# Reading a Binder Interface, One Variant at a Time

The target is a short chain dehydrogenase-like domain-containing protein from Sphingomonadales.

Target sequence: MTILRVEGLPEGALDAAAAFHTIWLPRALAQLPPRSGEGDHAQHGGGESPSRESPPPAAAPPPPPRAGEDLVIVFPPATHEHRGWRLAAVQNLARVAAPLRVNGIAANDETAIARTLAFLQDAPGVTGQVLEVGPR

Starting binder design: GKKVEVKKYEIDPYNLKVKVKDSEGEEYELNGNIDYEKDYEDSPEYEKRIAKDLRKLLEFEVPDVDPKSLDNFEKIILKILEKYRKKLKQ

Co-folded model of the target and the binder:
């Protein structure tokens, strides 16, 4: 489970949504495996000129690379006008990432965040949620 | 404990969205990951897990929910998933 902690957003809902989509959305997408079959961004790499690096000498083969991990976006607490854009962003990411999960947590208490992460780990069918949690 | 009622749902090949209202009038939107387009060979067992996880989410979101209400919720989710699966196979 990969955790992306969002910080430094403006206070107004429109400005915060714009900043999230400009700054944080690319970081969230970078945590997800490449979207195969999405023609919108077919890589146009300009030929086959890969940089080569010699692999290290093999002692034992490393485990194969993992496909991808579920993503959790931790938002700071916010007033209700932010709920709509946060939920929509997380839901759109969840659709793109499926079958990987994308969820959000709106909290500033580390114990509440940890409890919520444990819940998400134990409920693998849950996606597209923004869970607003406080100290309990 | 609080009672809960499924008010409506929306489903597509990637997501089940369920709107729930508790006995105090609070509304909740629950989302589950579904994937009937992958090589998933045991859809009834997959559906049971999704329903169980959405039940856990409801219990997480709604404090002090009546366990009988959670049981009923889980059964409703299973019926929704089964109905959708059968539509996809037509």
């Amino acid at each position: 489970m990969t955790i992306l902690r969002v910080e430094g957003l403006p206070e107004g809902a429109l400005d915060a949504a714009a900043a999230f989509h400009t700054i944080w959305l690319p970081r969230a997408l970078a945590q997800l495996p490449p979207r195969s079959g999405e023609g919108d961004h077919a890589q146009h790499g300009g030929g086959e000129s890969p940089s080569r690096e010699s692999p290290p000498p093999a002692a034992a083969p490393p485990p194969p690379p993992r496909a991808g991990e579920d993503l959790v976006i931790v938002f700071p607490p916010a007033t209700h006008e932010h709920r709509g854009w946060r939920l929509a962003a997380v839901q759109n990411l969840a659709r793109v990432a499926a079958p990987l999960r994308v969820n959000g947590i709106a909290a500033n208490d580390e114990t509440a965040i940890a409890r919520t992460l444990a819940f998400l780990q134990d409920a693998p069918g849950v996606t597209g949620q923004v869970l607003e949690v406080g100290p309990r | 404990g609080k009672k809960v009622e499924v008010k409506k749902y929306e489903i597509d090949p990637y997501n089940l969205k369920v709107k729930v209202k508790d006995s105090e009038g609070e509304e909740y939107e629950l989302n589950g990951n579904i994937d009937y387009e992958k090589d998933y060979e045991d859809s009834p067992e997959y559906e049971k897990r999704i329903a169980k996880d959405l039940r856990k989410l409801l219990e997480f979101e709604v404090p002090d929910v009546d366990p009988k209400s959670l049981d009923n919720f889980e059964k409703i989710i299973l019926k929704i998933l089964e109905k959708y699966r059968k539509k996809l196979k037509q």

Nothing here was tested at the bench: the structures, and every effect on binding, are a model's predictions.

## 1. D42L

Problem: The starting design is the first running best. The replacement is D42L, in a binder loop where D42 has no steady contact with the target. Indicate whether D42L raises, lowers, or preserves predicted binding to the target.

Solution: It is predicted to lower it, so the starting design stays. L42 makes no steady contact either, but the modelled pose shifts. Binder E29 loses its backbone H-bond to target Q129, and N31 loses its hold on target G128, while binder D35 gains a salt bridge with target R95. The contacts don't show why so distant a residue matters.

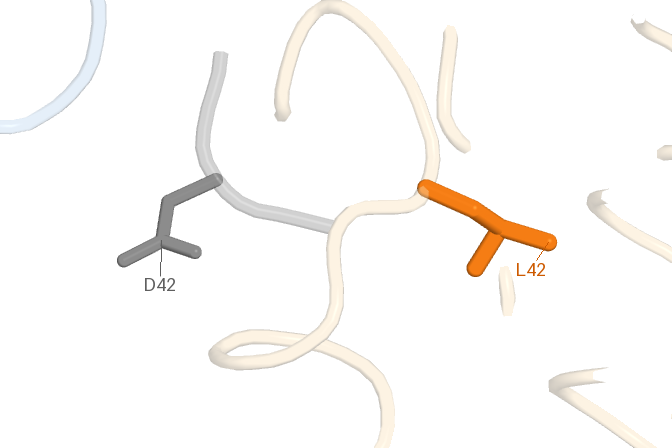
Close-up of D42L, old side chain gray and new one orange, with no target residue (blue in these views) near enough to be drawn. These views use one predicted model apiece and draw its polar contacts as dashes; only those that persist from model to model count as bonds in the text.

## 2. D12P and D53T

Problem: Two replacements arrive together. Binder D12, on the first strand, forms a salt bridge with target R95. Binder D53, on the first helix, lies against target A123, P124 and G125, and its side chain H-bonds to the backbone of G125. Is the D12P, D53T variant predicted to be the better binder here?

Solution: No, it is predicted to be far worse, and the running best is unchanged. The model settles on no reliable pose, so there are no new contacts to read. Both replacements remove a negative charge, and losing the one that pairs with R95 probably hurts, but the two effects can't be separated.

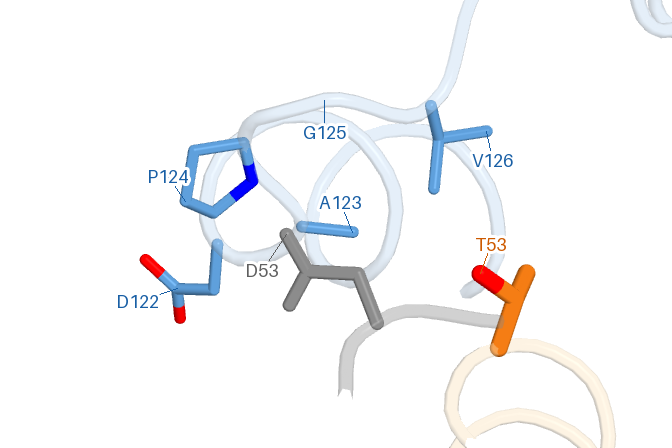
Close-up of D53T, with target residues D122, A123, P124, G125 and V126.

## 3. D12T, L30V and D53Q

Problem: The same two aspartates change again, to other residues, in the same running best. The third replacement is L30V, on the binder's third strand, where L30 only grazes target Q129. We are deciding which designs to keep: should this variant bind the target worse than the running best?

Solution: Yes, far worse by prediction, so it is not kept. Again the model gives no pose worth interpreting. T12 and Q53 are polar but uncharged, so polarity alone may not replace the aspartates. L30V could also contribute.

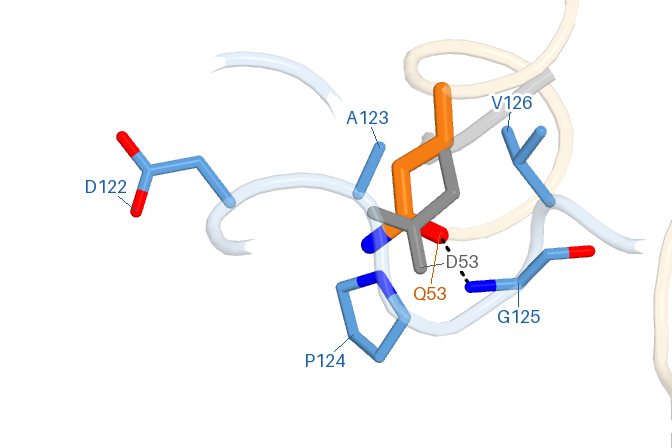
Close-up of D53Q, with target residues D122, A123, P124, G125 and V126.

## 4. R49S, E61S and K75E

Problem: Binder R49 and E61 are on the first helix. R49 rests on target P124, and E61 comes only marginally near target L131. K75, on the second helix, has no steady target contact. With R49S, E61S and K75E, is predicted binding tightened or loosened?

Solution: Loosened, by the model's reckoning, and the running best stands. None of the three new residues holds a steady target contact, and binder N31 loses H-bonds to target Q129 and to the backbone of G128. Serine is much shorter than arginine, which may explain the lost contact with P124, though not which replacement costs most.

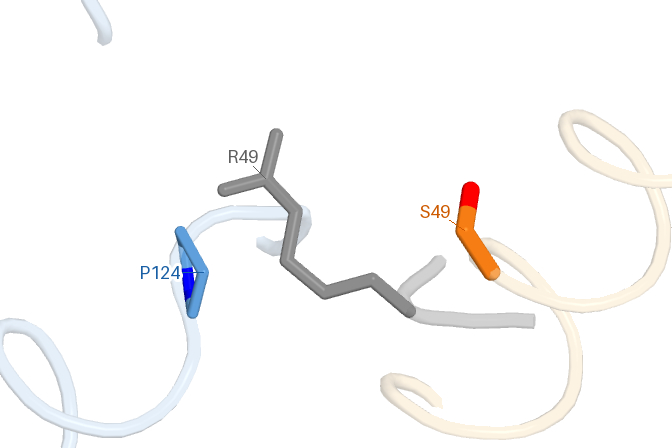
Close-up of R49S, with target residue P124.

## 5. N15L

Problem: One replacement, on the binder's second strand. N15 is polar and has only a marginal contact with target T127. Indicate whether N15L raises, lowers, or preserves predicted binding.

Solution: It raises it, by a large predicted margin, and N15L is carried forward. L15 now lies against target Q91 and T127. Around it, binder E29 gains an H-bond to Q91, N33 settles on G125, and E61 reaches L131. With no other replacement present, the gain belongs to this one; a larger, greasier side chain probably fills the spot better than asparagine.

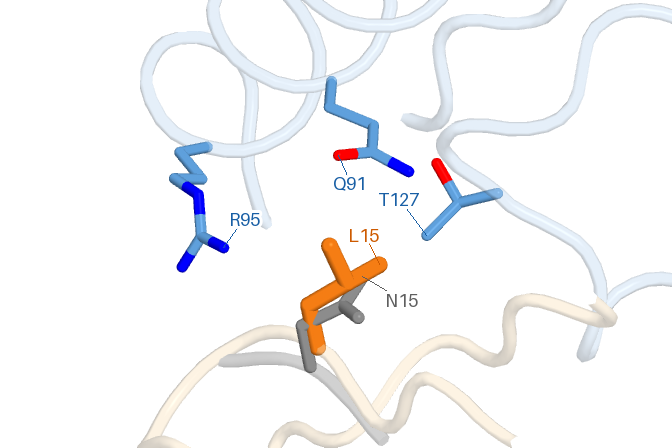
Close-up of N15L, with target residues Q91, R95 and T127.

## 6. L15K, D35Y and F60L

Problem: In the new running best, binder L15 covers target Q91 and T127. D35, in a loop, scarcely reaches target P99. F60, on the first helix, sits against target T116, F119, L131 and V133. Is the L15K, D35Y, F60L variant predicted to be the better binder?

Solution: No, it is predicted to be worse, and L15 stays. K15 keeps only a faint contact with Q91. Y35 does gain packing on P99, but L60 keeps only F119 and L131, and binder E61 loses L131. Leucine is smaller than phenylalanine, which fits the narrower contact at 60. The three effects remain tangled.

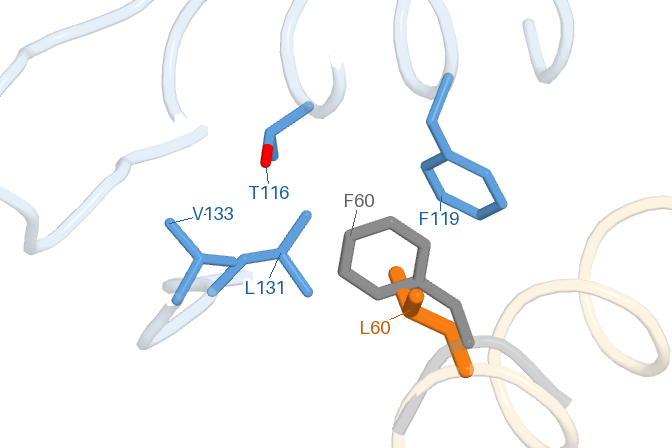
Close-up of F60L, with target residues T116, F119, L131 and V133.

## 7. L15Y, E29F and D53S

Problem: Binder L15 and D53 change again, along with E29 on the third strand. E29 H-bonds to target Q91 and, through its own backbone, to Q129. May I ask whether this variant should bind the target worse than the running best?

Solution: Yes, far worse by prediction; it is set aside. Y15 turns to target R95, giving up Q91 and T127. F29 keeps the backbone H-bond but not the one to Q91, as expected of a side chain that cannot H-bond. S53 keeps all of D53's listed contacts, so those contacts don't explain any cost there. Binder N31 also loses its backbone pairing with T127.

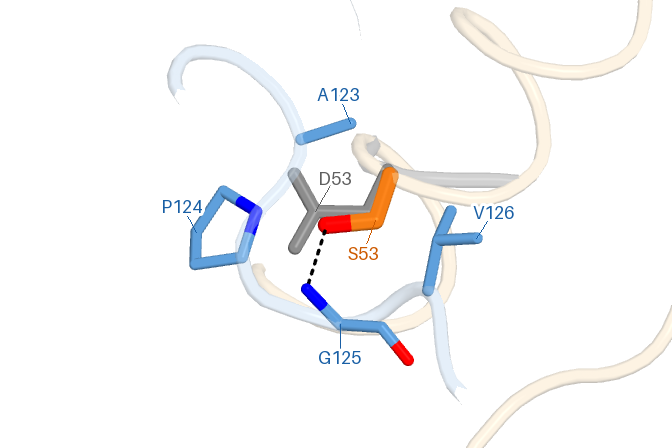
Close-up of D53S, with target residues A123, P124, G125 and V126.

## 8. N31S and L57I

Problem: Binder N31, on the third strand, has a dense set of H-bonds: its backbone to target T127 and Q129, its side chain to Q129 and the backbone of G128. L57, on the first helix, covers target F119, V126 and Q129. With N31S and L57I, is predicted binding tightened or loosened?

Solution: Loosened, and by a lot, so the running best holds. I57 keeps every contact of L57. S31 keeps its backbone H-bond to Q129 and its place on G128, and its side chain now H-bonds to the backbone of T127, but the other H-bonds go. Serine's shorter side chain is a likely reason, though L57I can't be cleared.

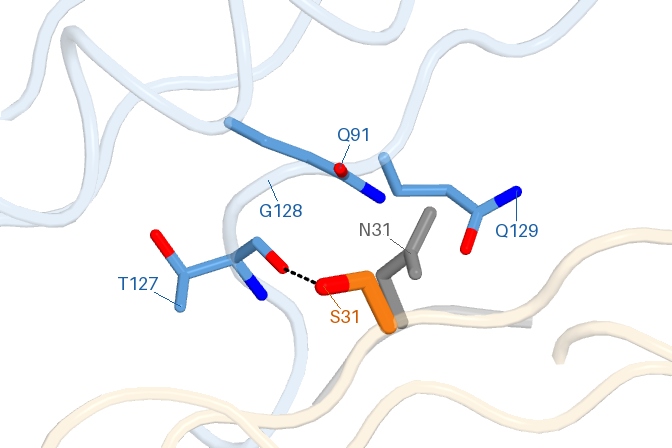
Close-up of N31S, with target residues Q91, T127, G128 and Q129.

## 9. E29K and D53A

Problem: Binder E29 still H-bonds to target Q91, and D53's side chain to the backbone of target G125. Indicate whether E29K with D53A raises, lowers, or preserves predicted binding.

Solution: It lowers it, and neither replacement is kept. K29 retains only the backbone H-bond to Q129. A53 still lies on A123 and G125 but, having no polar group in its side chain, loses the H-bond. Binder E61 also drops its contact with L131. Which loss weighs more is unclear.

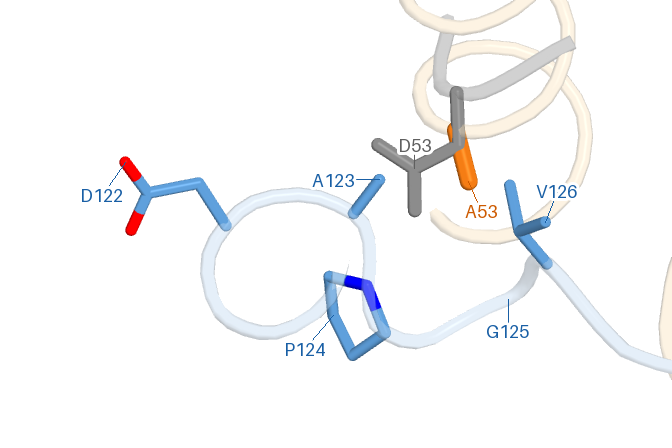
Close-up of D53A, with target residues D122, A123, P124, G125 and V126.

## 10. L15K, D53P and L57F

Problem: L15K returns, now with two first-helix replacements. Binder L15 covers target Q91 and T127, D53 holds A123 and G125, and L57 covers F119, V126 and Q129. Is this variant predicted to be the better binder?

Solution: No, it is predicted to be far worse, and the running best remains. K15 ends up beside target R95 with little contact, an unfavorable pairing of like charges. P53 keeps its packing but not the H-bond, and F57 swaps F119 for L131. Binder D12 loses its salt bridge with R95. The share of each replacement is unknown.

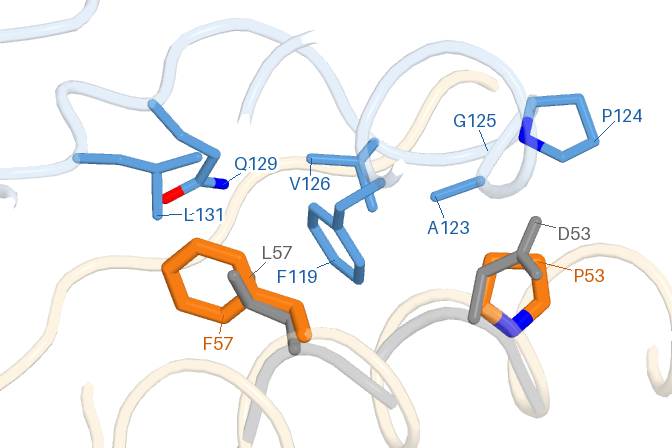
Close-up of D53P and L57F, with target residues F119, A123, P124, G125, V126, Q129 and L131.

## 11. K17S and K19F

Problem: Both residues are on the binder's second strand. K17 sits close to target R95, positive near positive. K19 has no steady target contact. Should the K17S, K19F variant bind worse than the running best?

Solution: No, it should bind better, by prediction, and both replacements are carried forward. S17 has just a slight contact with target Q91, and F19 has none that lasts, so the gain doesn't come from visible new packing. Relief of the repulsion between K17 and R95 is a plausible cause, but F19's part is unknown.

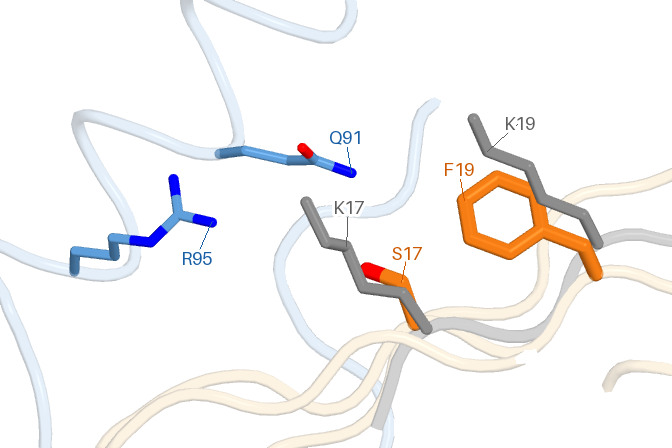
Close-up of K17S and K19F, with target residues Q91 and R95.

## 12. D12Y, D39S and F60Y

Problem: Binder D12 holds its salt bridge with target R95, and F60 fills a greasy patch formed by T116, F119, L131 and V133. D39, in a loop, makes no steady contact. With D12Y, D39S and F60Y, is predicted binding tightened or loosened?

Solution: Loosened, it appears from the model, and the running best stays. Y12 hardly meets R95. Y60 gains an H-bond to T116 but loses V133. The missing negative charge opposite R95 is a likely cost, though the three replacements can't be told apart.

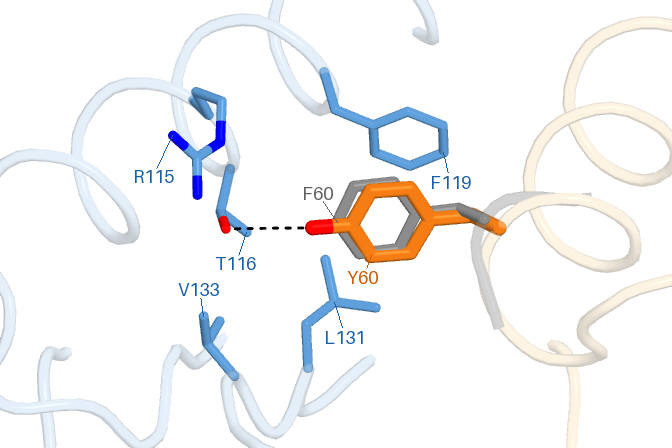
Close-up of F60Y, with target residues R115, T116, F119, L131 and V133.

## 13. G32T, K38R and D39A

Problem: Binder G32, on the third strand, passes close to target G125, V126 and T127 without firm contact. K38 and D39, in a loop, make no steady contact. Indicate whether this variant raises, lowers, or preserves predicted binding.

Solution: It lowers it sharply, and nothing is kept. Yet contacts appear: T32 H-bonds to the backbone of G125, and R38 meets P99. Binder N33, however, no longer packs against G125. Glycine has no side chain, so threonine's added bulk may crowd this close approach; the trio leaves that unproven.

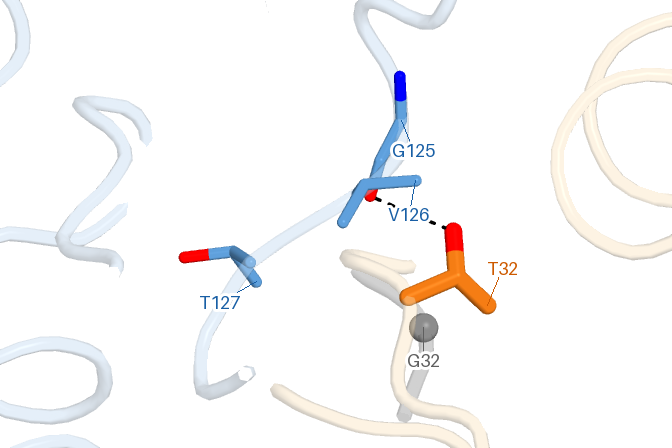
Close-up of G32T, with target residues G125, V126 and T127.

## 14. E26K, N33K and D39E

Problem: Binder N33, on the third strand, H-bonds through its side chain to the backbone of target P99, pairs backbone to backbone with G125, and rests on G125 and T127. E26, on the same strand, and D39, in a loop, have no steady contact. Is this variant predicted to be the better binder?

Solution: Yes, it is predicted to be better, and all three replacements are carried forward. K33 keeps both H-bonds and adds packing on P99 and R101, as lysine's longer side chain might allow. K26 and E39 still make no steady contact, but their influence can't be excluded.

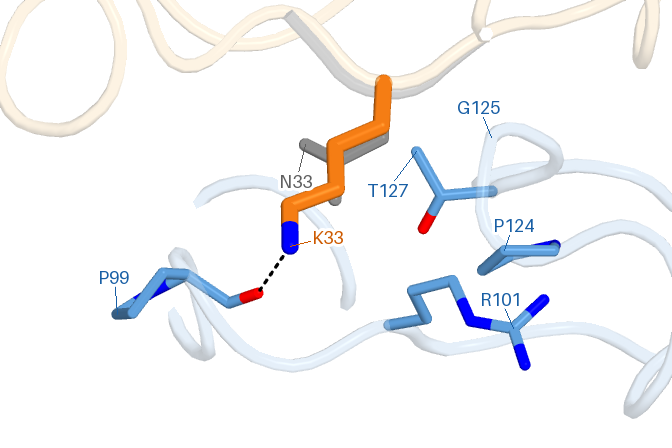
Close-up of N33K, with target residues P99, R101, P124, G125 and T127.

## 15. K56D, L57G and E61Y

Problem: Three first-helix residues change. Binder K56 lies on target F119 and H-bonds to the backbone of D122, L57 covers F119, V126 and Q129, and E61 rests on L131. Should this variant bind worse than the running best?

Solution: Yes, worse by prediction, so all three originals stay. Y61 keeps L131 and adds H-bonds to the backbone of V130 and E132. But D56 and G57 are left with only slight contact with F119. Glycine has no side chain to cover the greasy surface, a probable part of the loss.

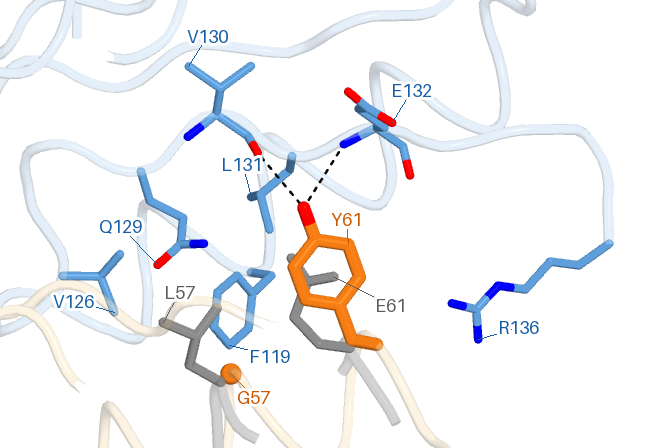
Close-up of L57G and E61Y, with target residues F119, V126, Q129, V130, L131, E132 and R136.

## 16. N31P and P63K

Problem: Binder N31 now H-bonds to target Q91 as well as T127, G128 and Q129. P63, in a loop, makes no steady contact. With N31P and P63K, is predicted binding tightened or loosened?

Solution: Loosened, according to the model, and N31 stays. P31 still lies against T127, G128 and Q129, but every H-bond is gone. Proline's side chain cannot H-bond, which probably matters here. K63 makes no steady contact, and its effect is unknown.

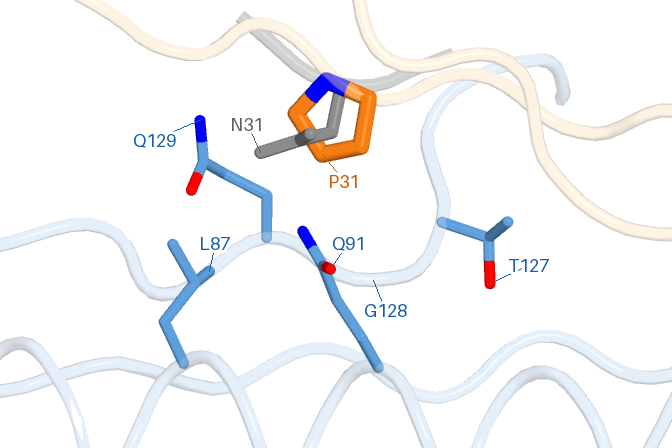
Close-up of N31P, with target residues L87, Q91, T127, G128 and Q129.

## 17. K33R and K38Y

Problem: Binder K33 reaches target P99, R101, G125 and T127. K38, in a loop, has no steady contact. Indicate whether K33R with K38Y raises, lowers, or preserves predicted binding.

Solution: It roughly preserves it, and the running best is retained. R33 keeps G125 and T127 but loses P99 and R101, while Y38 now covers P99. The aromatic contact may offset what position 33 gives up, though the pair can't settle that.

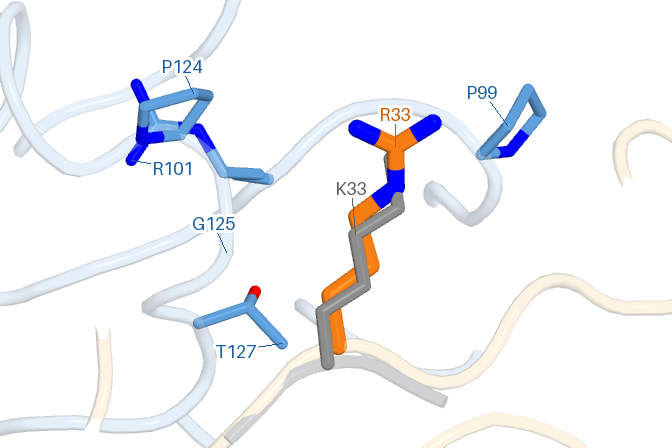
Close-up of K33R, with target residues P99, R101, P124, G125 and T127.

## 18. L15I, L30M and D53P

Problem: Binder L15 now lies against target Q91, R95 and T127. L30 has a slight contact with Q129, and D53 holds A123 and G125. Is the L15I, L30M, D53P variant predicted to be the better binder?

Solution: No, it is predicted to be worse, and the running best stands. I15 loses T127, and M30 is no closer than L30. P53 gains P124 but forfeits the side-chain H-bond to the backbone of G125, which proline cannot make. Any of the three could be responsible.

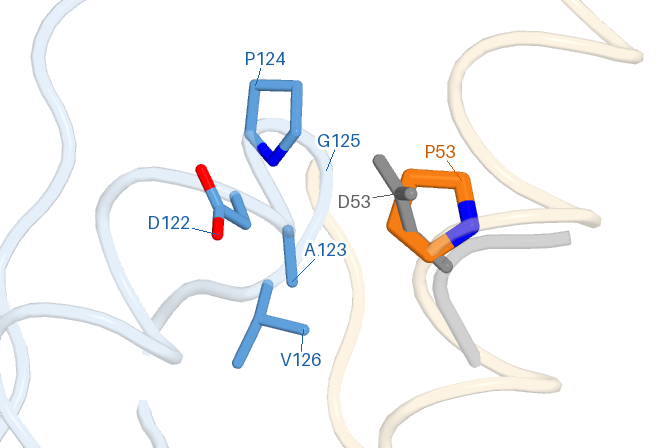
Close-up of D53P, with target residues D122, A123, P124, G125 and V126.

## The final design

The overall best is the variant from problem 14. It carries N15L, K17S, K19F, E26K, N33K and D39E, and is predicted to bind far better than the starting design.

Final binder sequence: GKKVEVKKYEIDPYLLSVFVKDSEGKEYELNGKIDYEKEYEDSPEYEKRIAKDLRKLLEFEVPDVDPKSLDNFEKIILKILEKYRKKLKQ

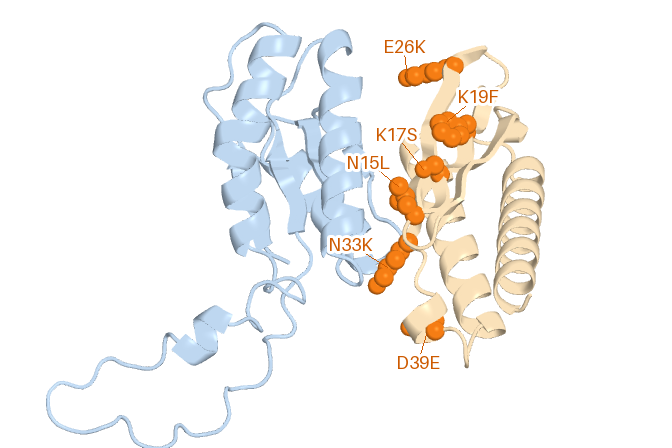
The whole final complex, target pale blue and binder pale orange, with side chains that differ from the start as orange spheres.

## What this target wants from a binder

The clearest lesson is at binder position 15, beside target Q91 and T127. The predictions favor leucine: replacing asparagine with it, alone, gives a large gain. Lysine, tyrosine and isoleucine all appear in weaker variants, though always in company.

Near target R95, the predictions favor negative charge and disfavor positive. D12 supplies the salt bridge, and every variant that replaces it is predicted worse. Removing K17 accompanies a gain, with K19F as a possible partner.

On the third strand, position 31 favors asparagine, whose H-bonds neither serine nor proline fully replaces. Position 33 favors a long, positively charged side chain; arginine looks comparable to lysine, but only alongside K38Y. E29 is worth keeping for its H-bond to Q91, and G32 for its small size, both with less certainty.

On the first helix, L57 and F60 cover the greasy surface around target F119, so large hydrophobic side chains suit them. D53 is best left alone: threonine, glutamine, serine, alanine and proline all feature in worse variants, never by themselves. K56 and E61 also look worth keeping.

Finally, new contacts aren't enough. Several variants gain an H-bond or a packed ring and are still predicted to bind worse, and D42L shows that a residue far from the target can matter too.